User: The target is the LynD/TruD winged helix-turn-helix-like domain-containing protein from Microcystis.

Target sequence: MFNQLDWNPAYSIETLEPNTVFFLSERESICFQEPLYYRLVRLIDGQRNLDEIIDILQLEFLQNQEINPNNPNSFAVIINYSLAIQKAIFQLYKQGFLLEKKELLPSNLAILCHHLQVSQSQAFERLS

Starting minibinder: ELAEFEAELELDRKTKRVYIYNGDEIFAVIEAFVPDDVDDDDDDDLEEVLELALEAALLALFRAARLFRRRGVRIRLSRRVRVR

A model of the two together, with the target as the first chain:
Amino acid sequence: MFNQLDWNPAYSIETLEPNTVFFLSERESICFQEPLYYRLVRLIDGQRNLDEIIDILQLEFLQNQEINPNNPNSFAVIINYSLAIQKAIFQLYKQGFLLEKKELLPSNLAILCHHLQVSQSQAFERLS
Amino acid sequence: ELAEFEAELELDRKTKRVYIYNGDEIFAVIEAFVPDDVDDDDDDDLEEVLELALEAALLALFRAARLFRRRGVRIRLSRRVRVR
Repeated sequence: MFNQLDWNPAYSIETLEPNTVFFLSERESICFQEPLYYRLVRLIDGQRNLDEIIDILQLEFLQNQEINPNNPNSFAVIINYSLAIQKAIFQLYKQGFLLEKKELLPSNLAILCHHLQVSQSQAFERLS
Repeated sequence: ELAEFEAELELDRKTKRVYIYNGDEIFAVIEAFVPDDVDDDDDDDLEEVLELALEAALLALFRAARLFRRRGVRIRLSRRVRVR
């Protein structure tokens, strides 16, 4: 599981409330309308691991919902939310928007990898 | 105050899924992600992917139980893993 996460410096990230996220680069611009992505962009700052991210989001979710602890459906809802967070993070990582800290390159090399369509993880392994 | 929730996990290797049960009812299903370059006939590679899916399910259960405990609700988890 991911130990430290940060955004790929090849993209400039812009947000519009309440659920819009842009990943902008010289090569492409991609827009998502996903409330979870919007919250993740604002939450992931290179200082948090996966467990901390999920804990924060689950607590926020509970504050916005009246959870009945005696109702098994409340427990299932929290479990499904945790799974949705993990899936969202994995998809952002798979698409190259999110990286593990050890995979990050200096911004100029990350931009070059993006232009050449070379993954930063493959480039990191070759330069290590 | 004690709330009872008996979660059991089942790994189904044929469907590449992890089921989370409460008693006899399924309340969550996790599809294991199998990369395109993983050979389905290689049991070691498939086993690794399925173990990652099982780990994700277990972590989700533990996180949810911890969160409820912080709210003063103790959850009893019956952790049993079955393989089909």

Advisor: All structures and binding outcomes here are computational predictions, and none has been measured.

User: With the starting binder as the template, would arginine in place of its Leu77 be a gain or a loss for binding?

Advisor: Neither, by prediction, so the template stays. Leu77, on a binder strand, rests against the target's Phe75, while arginine finds no lasting partner. That hydrophobic contact appears dispensable.

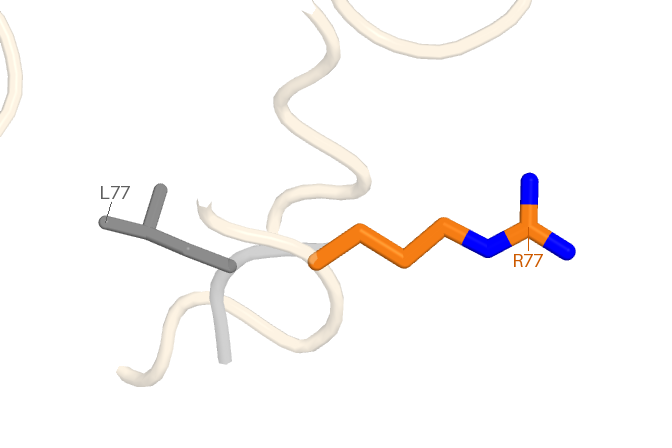
Arginine in place of Leu77, with the old binder overlaid on the new pose: old side chain gray, new orange, and no target residue (blue elsewhere) near enough to draw. Throughout, dashed lines are the polar contacts of just the one model drawn; some don't hold up in repeat predictions, and the text doesn't count them.

User: Quick check on methionine in place of Glu1: gain, loss, or wash?

Advisor: A predicted wash, and it isn't kept. The binder's terminal glutamate only grazes the target's Asn70, and methionine makes no stable contact.

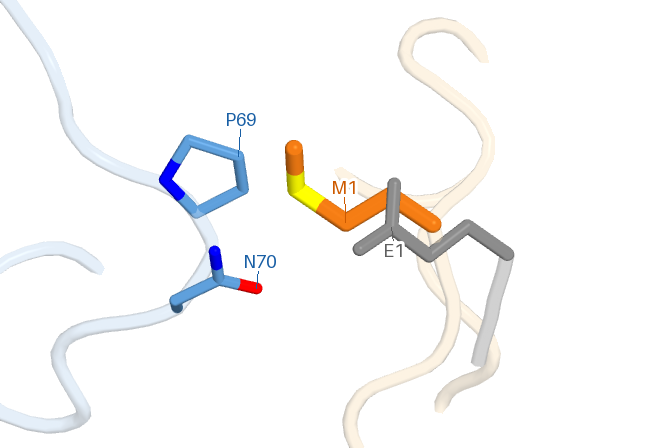
Methionine in place of Glu1, with target Pro69 and Asn70.

User: What's the binding verdict on glycine in place of Ala64?

Advisor: Unfavorable: weaker predicted binding and no reliable pose, so it is dropped. Ala64, in the binder's helix, sits against the target's Phe75 and Ile78. Glycine removes that methyl group and may also loosen the helix.

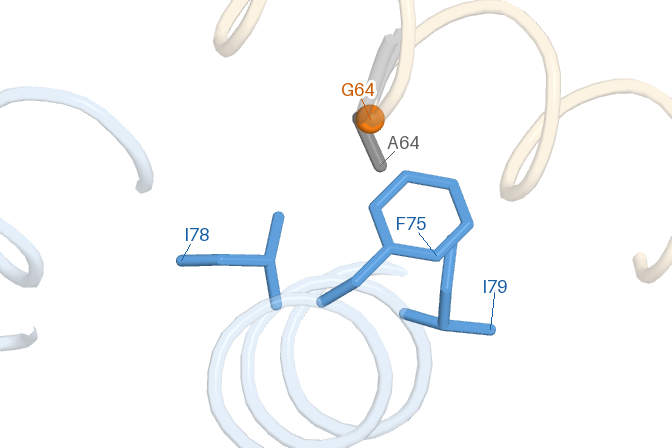
Glycine in place of Ala64, with target Phe75, Ile78 and Ile79.

User: Would phenylalanine in place of Leu67, with tyrosine in place of Phe68, help or hurt?

Advisor: A predicted loss, with the binder's placement uncertain, so the template stands. Leu67 lies against target Gln58, Leu59, Leu62 and Ile78, and Phe68 against a patch including Pro69, Phe75 and Ile78. Extra bulk may crowd this surface, but either mutation could be responsible.

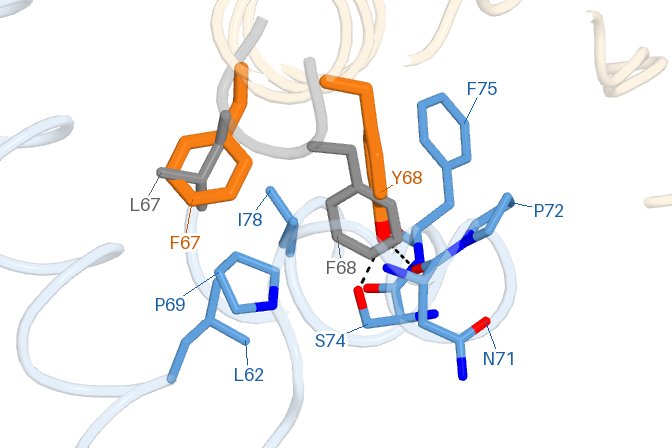
Phenylalanine and tyrosine in place of Leu67 and Phe68, with target Leu62, Pro69, Phe75 and Ile78.

User: Arginine in place of Ile75: gain, loss, or wash?

Advisor: A wash in the models, so isoleucine stays. Arginine keeps this strand's contact with the target's Phe75 and hydrogen-bonds to its Pro69 backbone. The binder's Phe5 loses target Pro72, perhaps offsetting that bond.

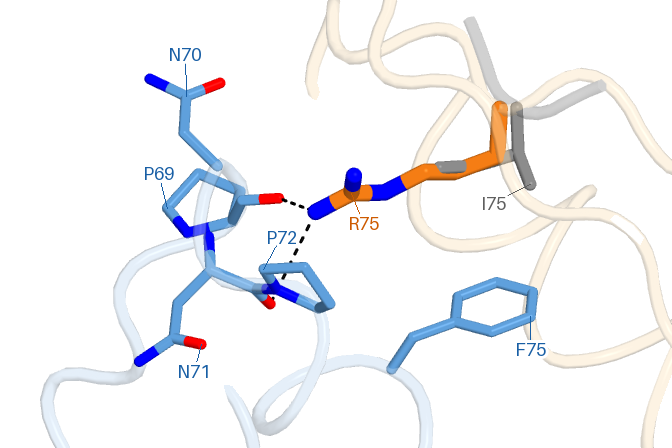
Arginine in place of Ile75, with target Pro69, Pro72 and Phe75.

User: What's the verdict on serine in place of Arg63?

Advisor: Favorable: much stronger predicted binding, making this the template. Arg63 forms a salt bridge with target Asp51 and leans on Ile54, whereas serine hydrogen-bonds to Gln58 and Ser82. The binder's Ala3, Phe5 and Leu59 also gain contacts with target Asn70, Asn71 and Leu50, respectively. The short side chain plausibly lets the helix settle closer.

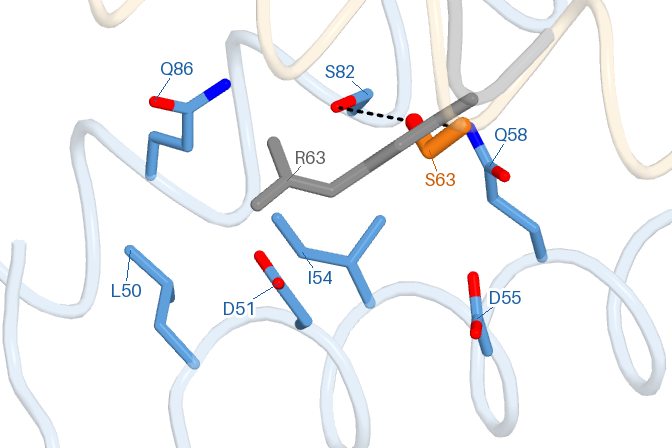
Serine in place of Arg63, with target Asp51, Ile54, Gln58 and Ser82.

User: Would tyrosine in place of Leu9 be a gain or a loss?

Advisor: A large predicted loss, with no dependable pose, so it is discarded. Leu9 sits on a binder strand without a steady target partner, so contacts don't explain this. The larger ring might disturb the binder's own fold.

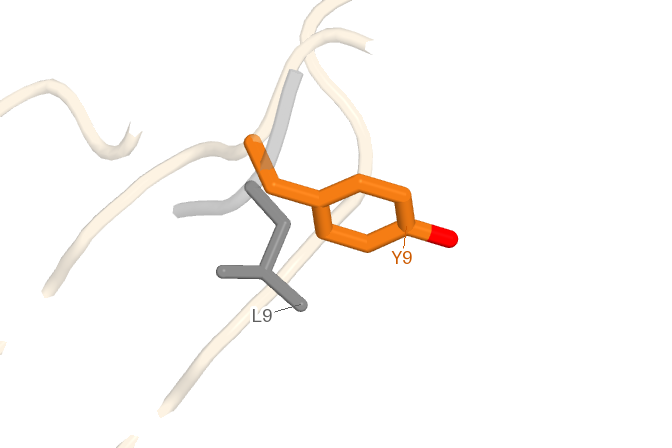
Tyrosine in place of Leu9, overlaid on the template's pose, with no target residue near enough to draw.

User: Quick check on tyrosine in place of Phe5, valine in place of Ala56 and aspartate in place of Phe68?

Advisor: A large computed loss, with no convincing placement, and none is kept. In the template, Phe5 touches target Asn71, Pro72 and Phe75, Ala56 makes a backbone hydrogen bond with Gln86, and Phe68 covers Phe75 and Ile78. Aspartate's charge on that hydrophobic patch is a plausible culprit, though it isn't tested alone.

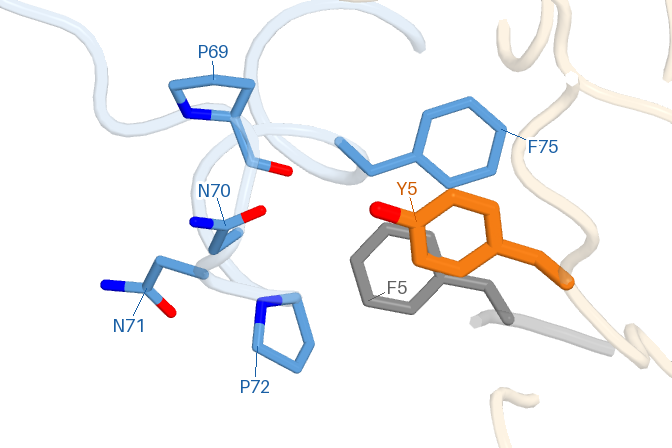
Tyrosine in place of Phe5, overlaid on the template's pose, with target Asn71, Pro72 and Phe75.

User: What's the verdict on leucine in place of Phe27, asparagine in place of Leu67 and methionine in place of Phe68?

Advisor: Favorable: stronger predicted binding, and all three enter the template. Leu27 gives up target Pro72 but keeps Phe75, Ala76, Ile79 and a backbone bond to Asn80. Asn67 retains only Leu62, while Met68 holds Phe75 and Ile78. The binder's Leu59 and Arg66 now reach target Asp51, the arginine through a salt bridge. Slimmer side chains may fit better, but the credit belongs to the set.

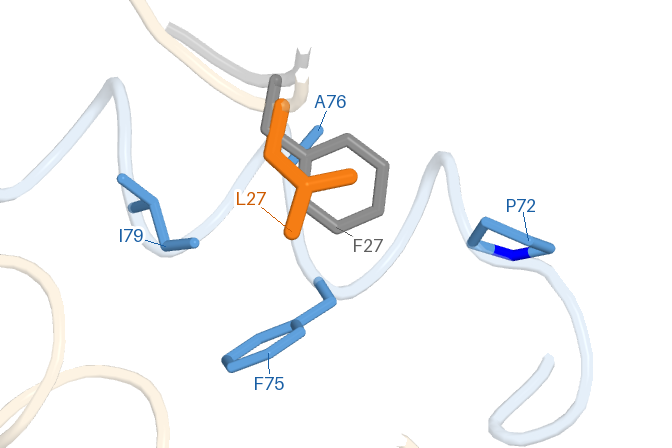
Leucine in place of Phe27, with target Pro72, Phe75, Ala76 and Ile79.

User: Would tyrosines in place of Leu59 and Arg71 be a gain or a loss?

Advisor: A large predicted loss, so neither stays. Tyr59 keeps leucine's contacts and adds hydrogen bonding to target Asp51, and Tyr71 rests on Leu62, which arginine only brushes. However, the binder's Ala3 loses target Asn70, and its Ser63 loses the bond to Ser82. The rings may shift the binder, outweighing their local gains.

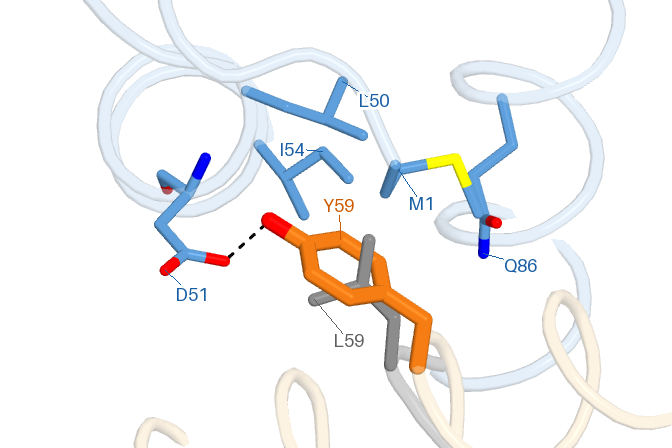
Tyrosine in place of Leu59, with target Leu50, Asp51, Ile54 and Gln86.

User: Leucines in place of Ala28 and Val73: gain, loss, or wash?

Advisor: A large loss in the models, leaving the template as is. Leu28 presses on target Ala76 and Ile79, where alanine hardly meets the surface, and Leu73 keeps valine's contact with Pro69. The binder's Leu27 loses target Ile79 and Asn80, and its Ala3 loses Asn70. Leu28 may displace its neighbor, although the pair isn't separated.

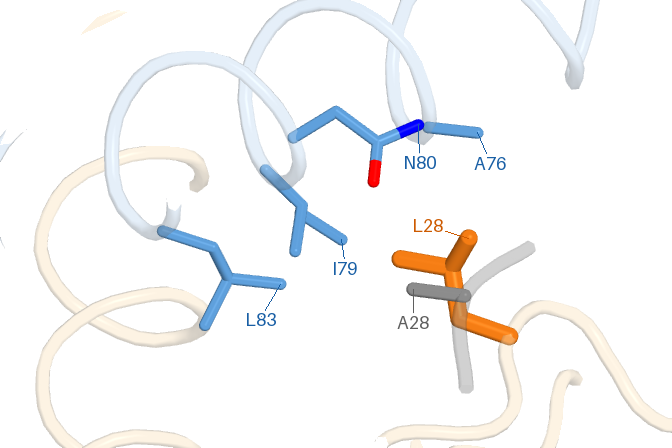
Leucine in place of Ala28, with target Ala76, Ile79, Asn80 and Leu83.

User: What's the verdict on threonine in place of Ala56 and serine in place of Ala64?

Advisor: Favorable: binding is predicted to strengthen, and this becomes the template. Thr56 preserves the backbone bond to target Gln86. Ser64 keeps alanine's contacts with Phe75, Ile78 and Ile79, and adds hydrogen bonds to Gln58 and the backbone of both isoleucines. A small hydroxyl seems suited to this spot, though threonine may also contribute.

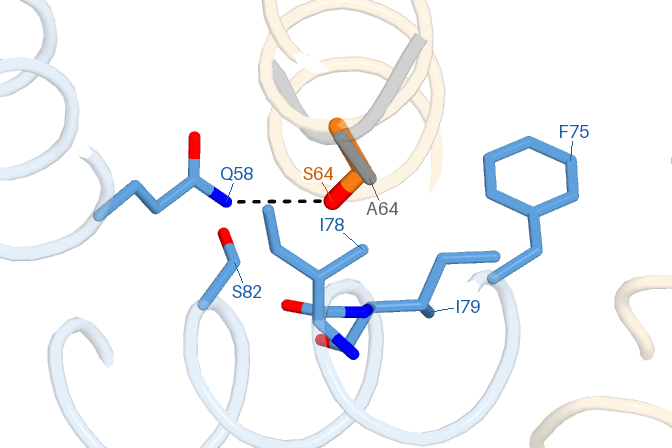
Serine in place of Ala64, with target Gln58, Phe75, Ile78 and Ile79.

User: Would leucine in place of Ala3, valine in place of Ile30 and alanine in place of Glu48 help or hurt?

Advisor: A large predicted loss, without a trustworthy pose, so all are dropped. Ala3 touches target Asn70, Ile30 meets Leu83, and Glu48 has no steady partner. Valine may be too short to cover Leu83, but the cause is unresolved.

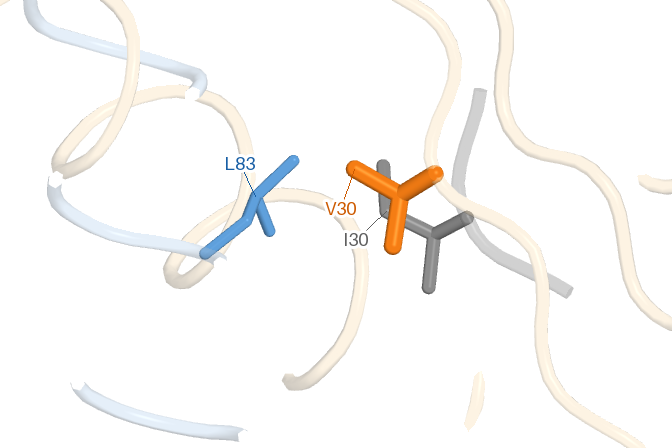
Valine in place of Ile30, overlaid on the template's pose, with target Leu83.

User: Quick check on leucine in place of Ala3, tyrosine in place of Phe33 and glycine in place of Leu52?

Advisor: A predicted wash, so the template holds. Leu3 still touches target Asn70, Tyr33 adds Phe90 to the existing Lys94 contact, and position 52 stays clear of the target. Leu3 being tolerated here points to Val30 or Ala48 in the previous design.

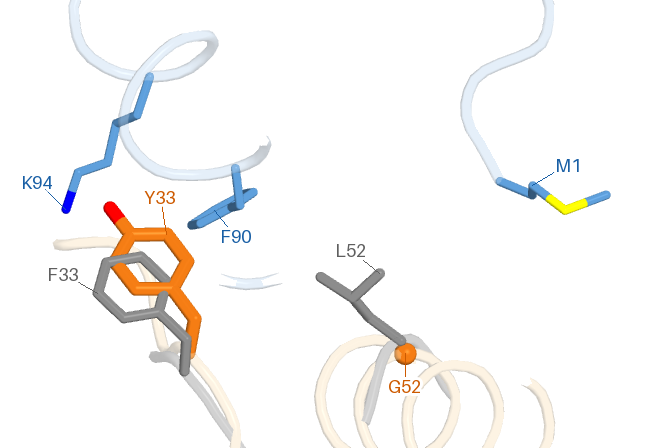
Tyrosine and glycine in place of Phe33 and Leu52, with target Met1, Phe90 and Lys94.

User: What's the verdict on alanine in place of Thr56 and methionine in place of Ser64?

Advisor: Unfavorable: far weaker predicted binding and no settled pose, so neither is kept. Earlier templates accommodate Ala56, which implicates methionine. It lacks serine's hydroxyl and is probably too long for the space beside target Phe75, Ile78 and Ile79.

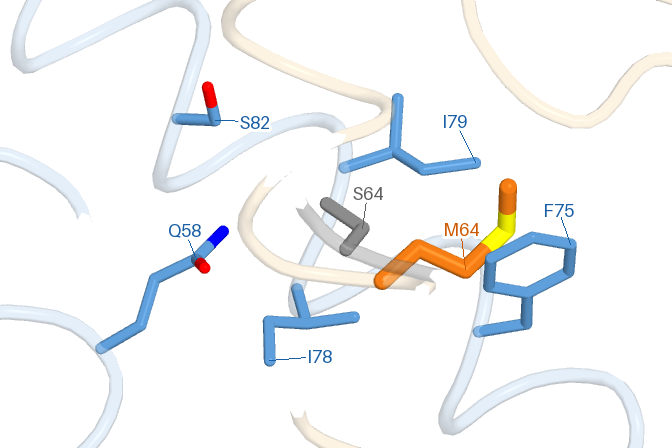
Methionine in place of Ser64, overlaid on the template's pose, with target Gln58, Phe75, Ile78 and Ile79.

User: Would arginine in place of Leu59 be a gain or a loss?

Advisor: Neither, as modelled, so leucine stays. Arginine keeps target Leu50, Ile54 and Gln86 and forms a salt bridge with Asp51, but the binder's Arg66 loses its own bridge there. Its Ser63 also swaps target Ser82 for Gln58, and its Ser64 loses the bond to Ile79. The exchanges appear to cancel.

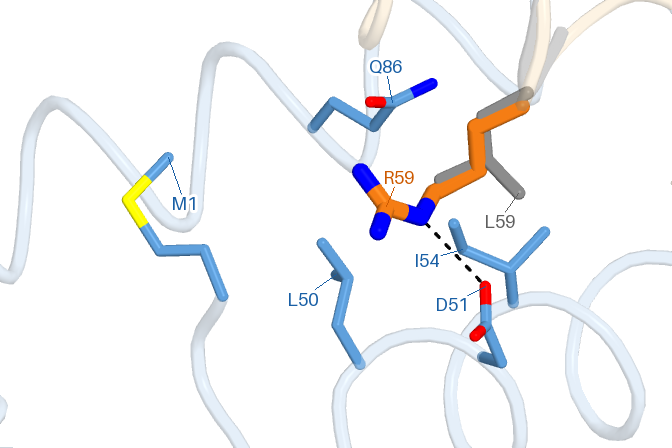
Arginine in place of Leu59, with target Leu50, Asp51, Ile54 and Gln86.

User: Which design is best overall?

Advisor: The one carrying Leu27, Thr56, Ser63, Ser64, Asn67 and Met68. Its modelled interface is confident, and it is predicted to bind far better than the start.

Final sequence: ELAEFEAELELDRKTKRVYIYNGDEILAVIEAFVPDDVDDDDDDDLEEVLELALETALLALFSSARNMRRRGVRIRLSRRVRVR

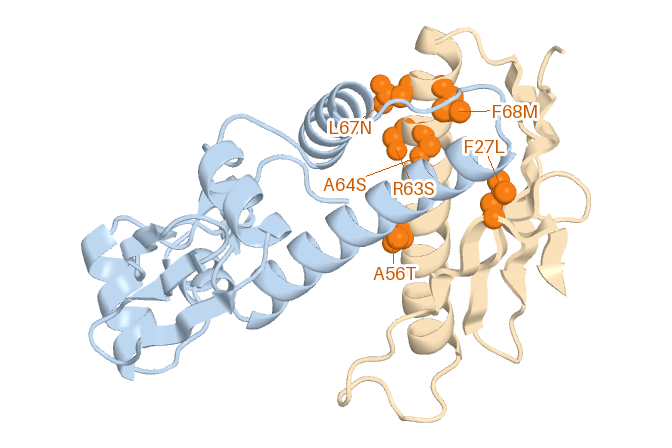
The final complex, target pale blue and binder pale orange, with side chains that differ from the start as orange spheres.

User: What does this target want from a binder?

Advisor: The predictions favor hydrophobic cover over the target's Phe75, Ile78, Ile79 and Leu83, supplied by the binder's Phe5, Leu27, Ile30, Ala60, Leu61 and Met68. They favor small polar side chains at binder positions 63 and 64, where serines hydrogen-bond around target Gln58 and Ser82. Alongside, the binder's Asn67 bonds to target Asp55 and Gln58, and its Arg66 and Arg70 complement the acidic patch of Asp51 and Asp55.

In the binder, the predictions argue against arginine at 63, glycine or methionine at 64, and tyrosine at 9. Added bulk at 28 or 67, tyrosines at 59 and 71, tyrosine or aspartate at 68, and a shorter side chain at 30 are suspect, though tested only in combinations. An extra contact seems worth little when it displaces an existing one.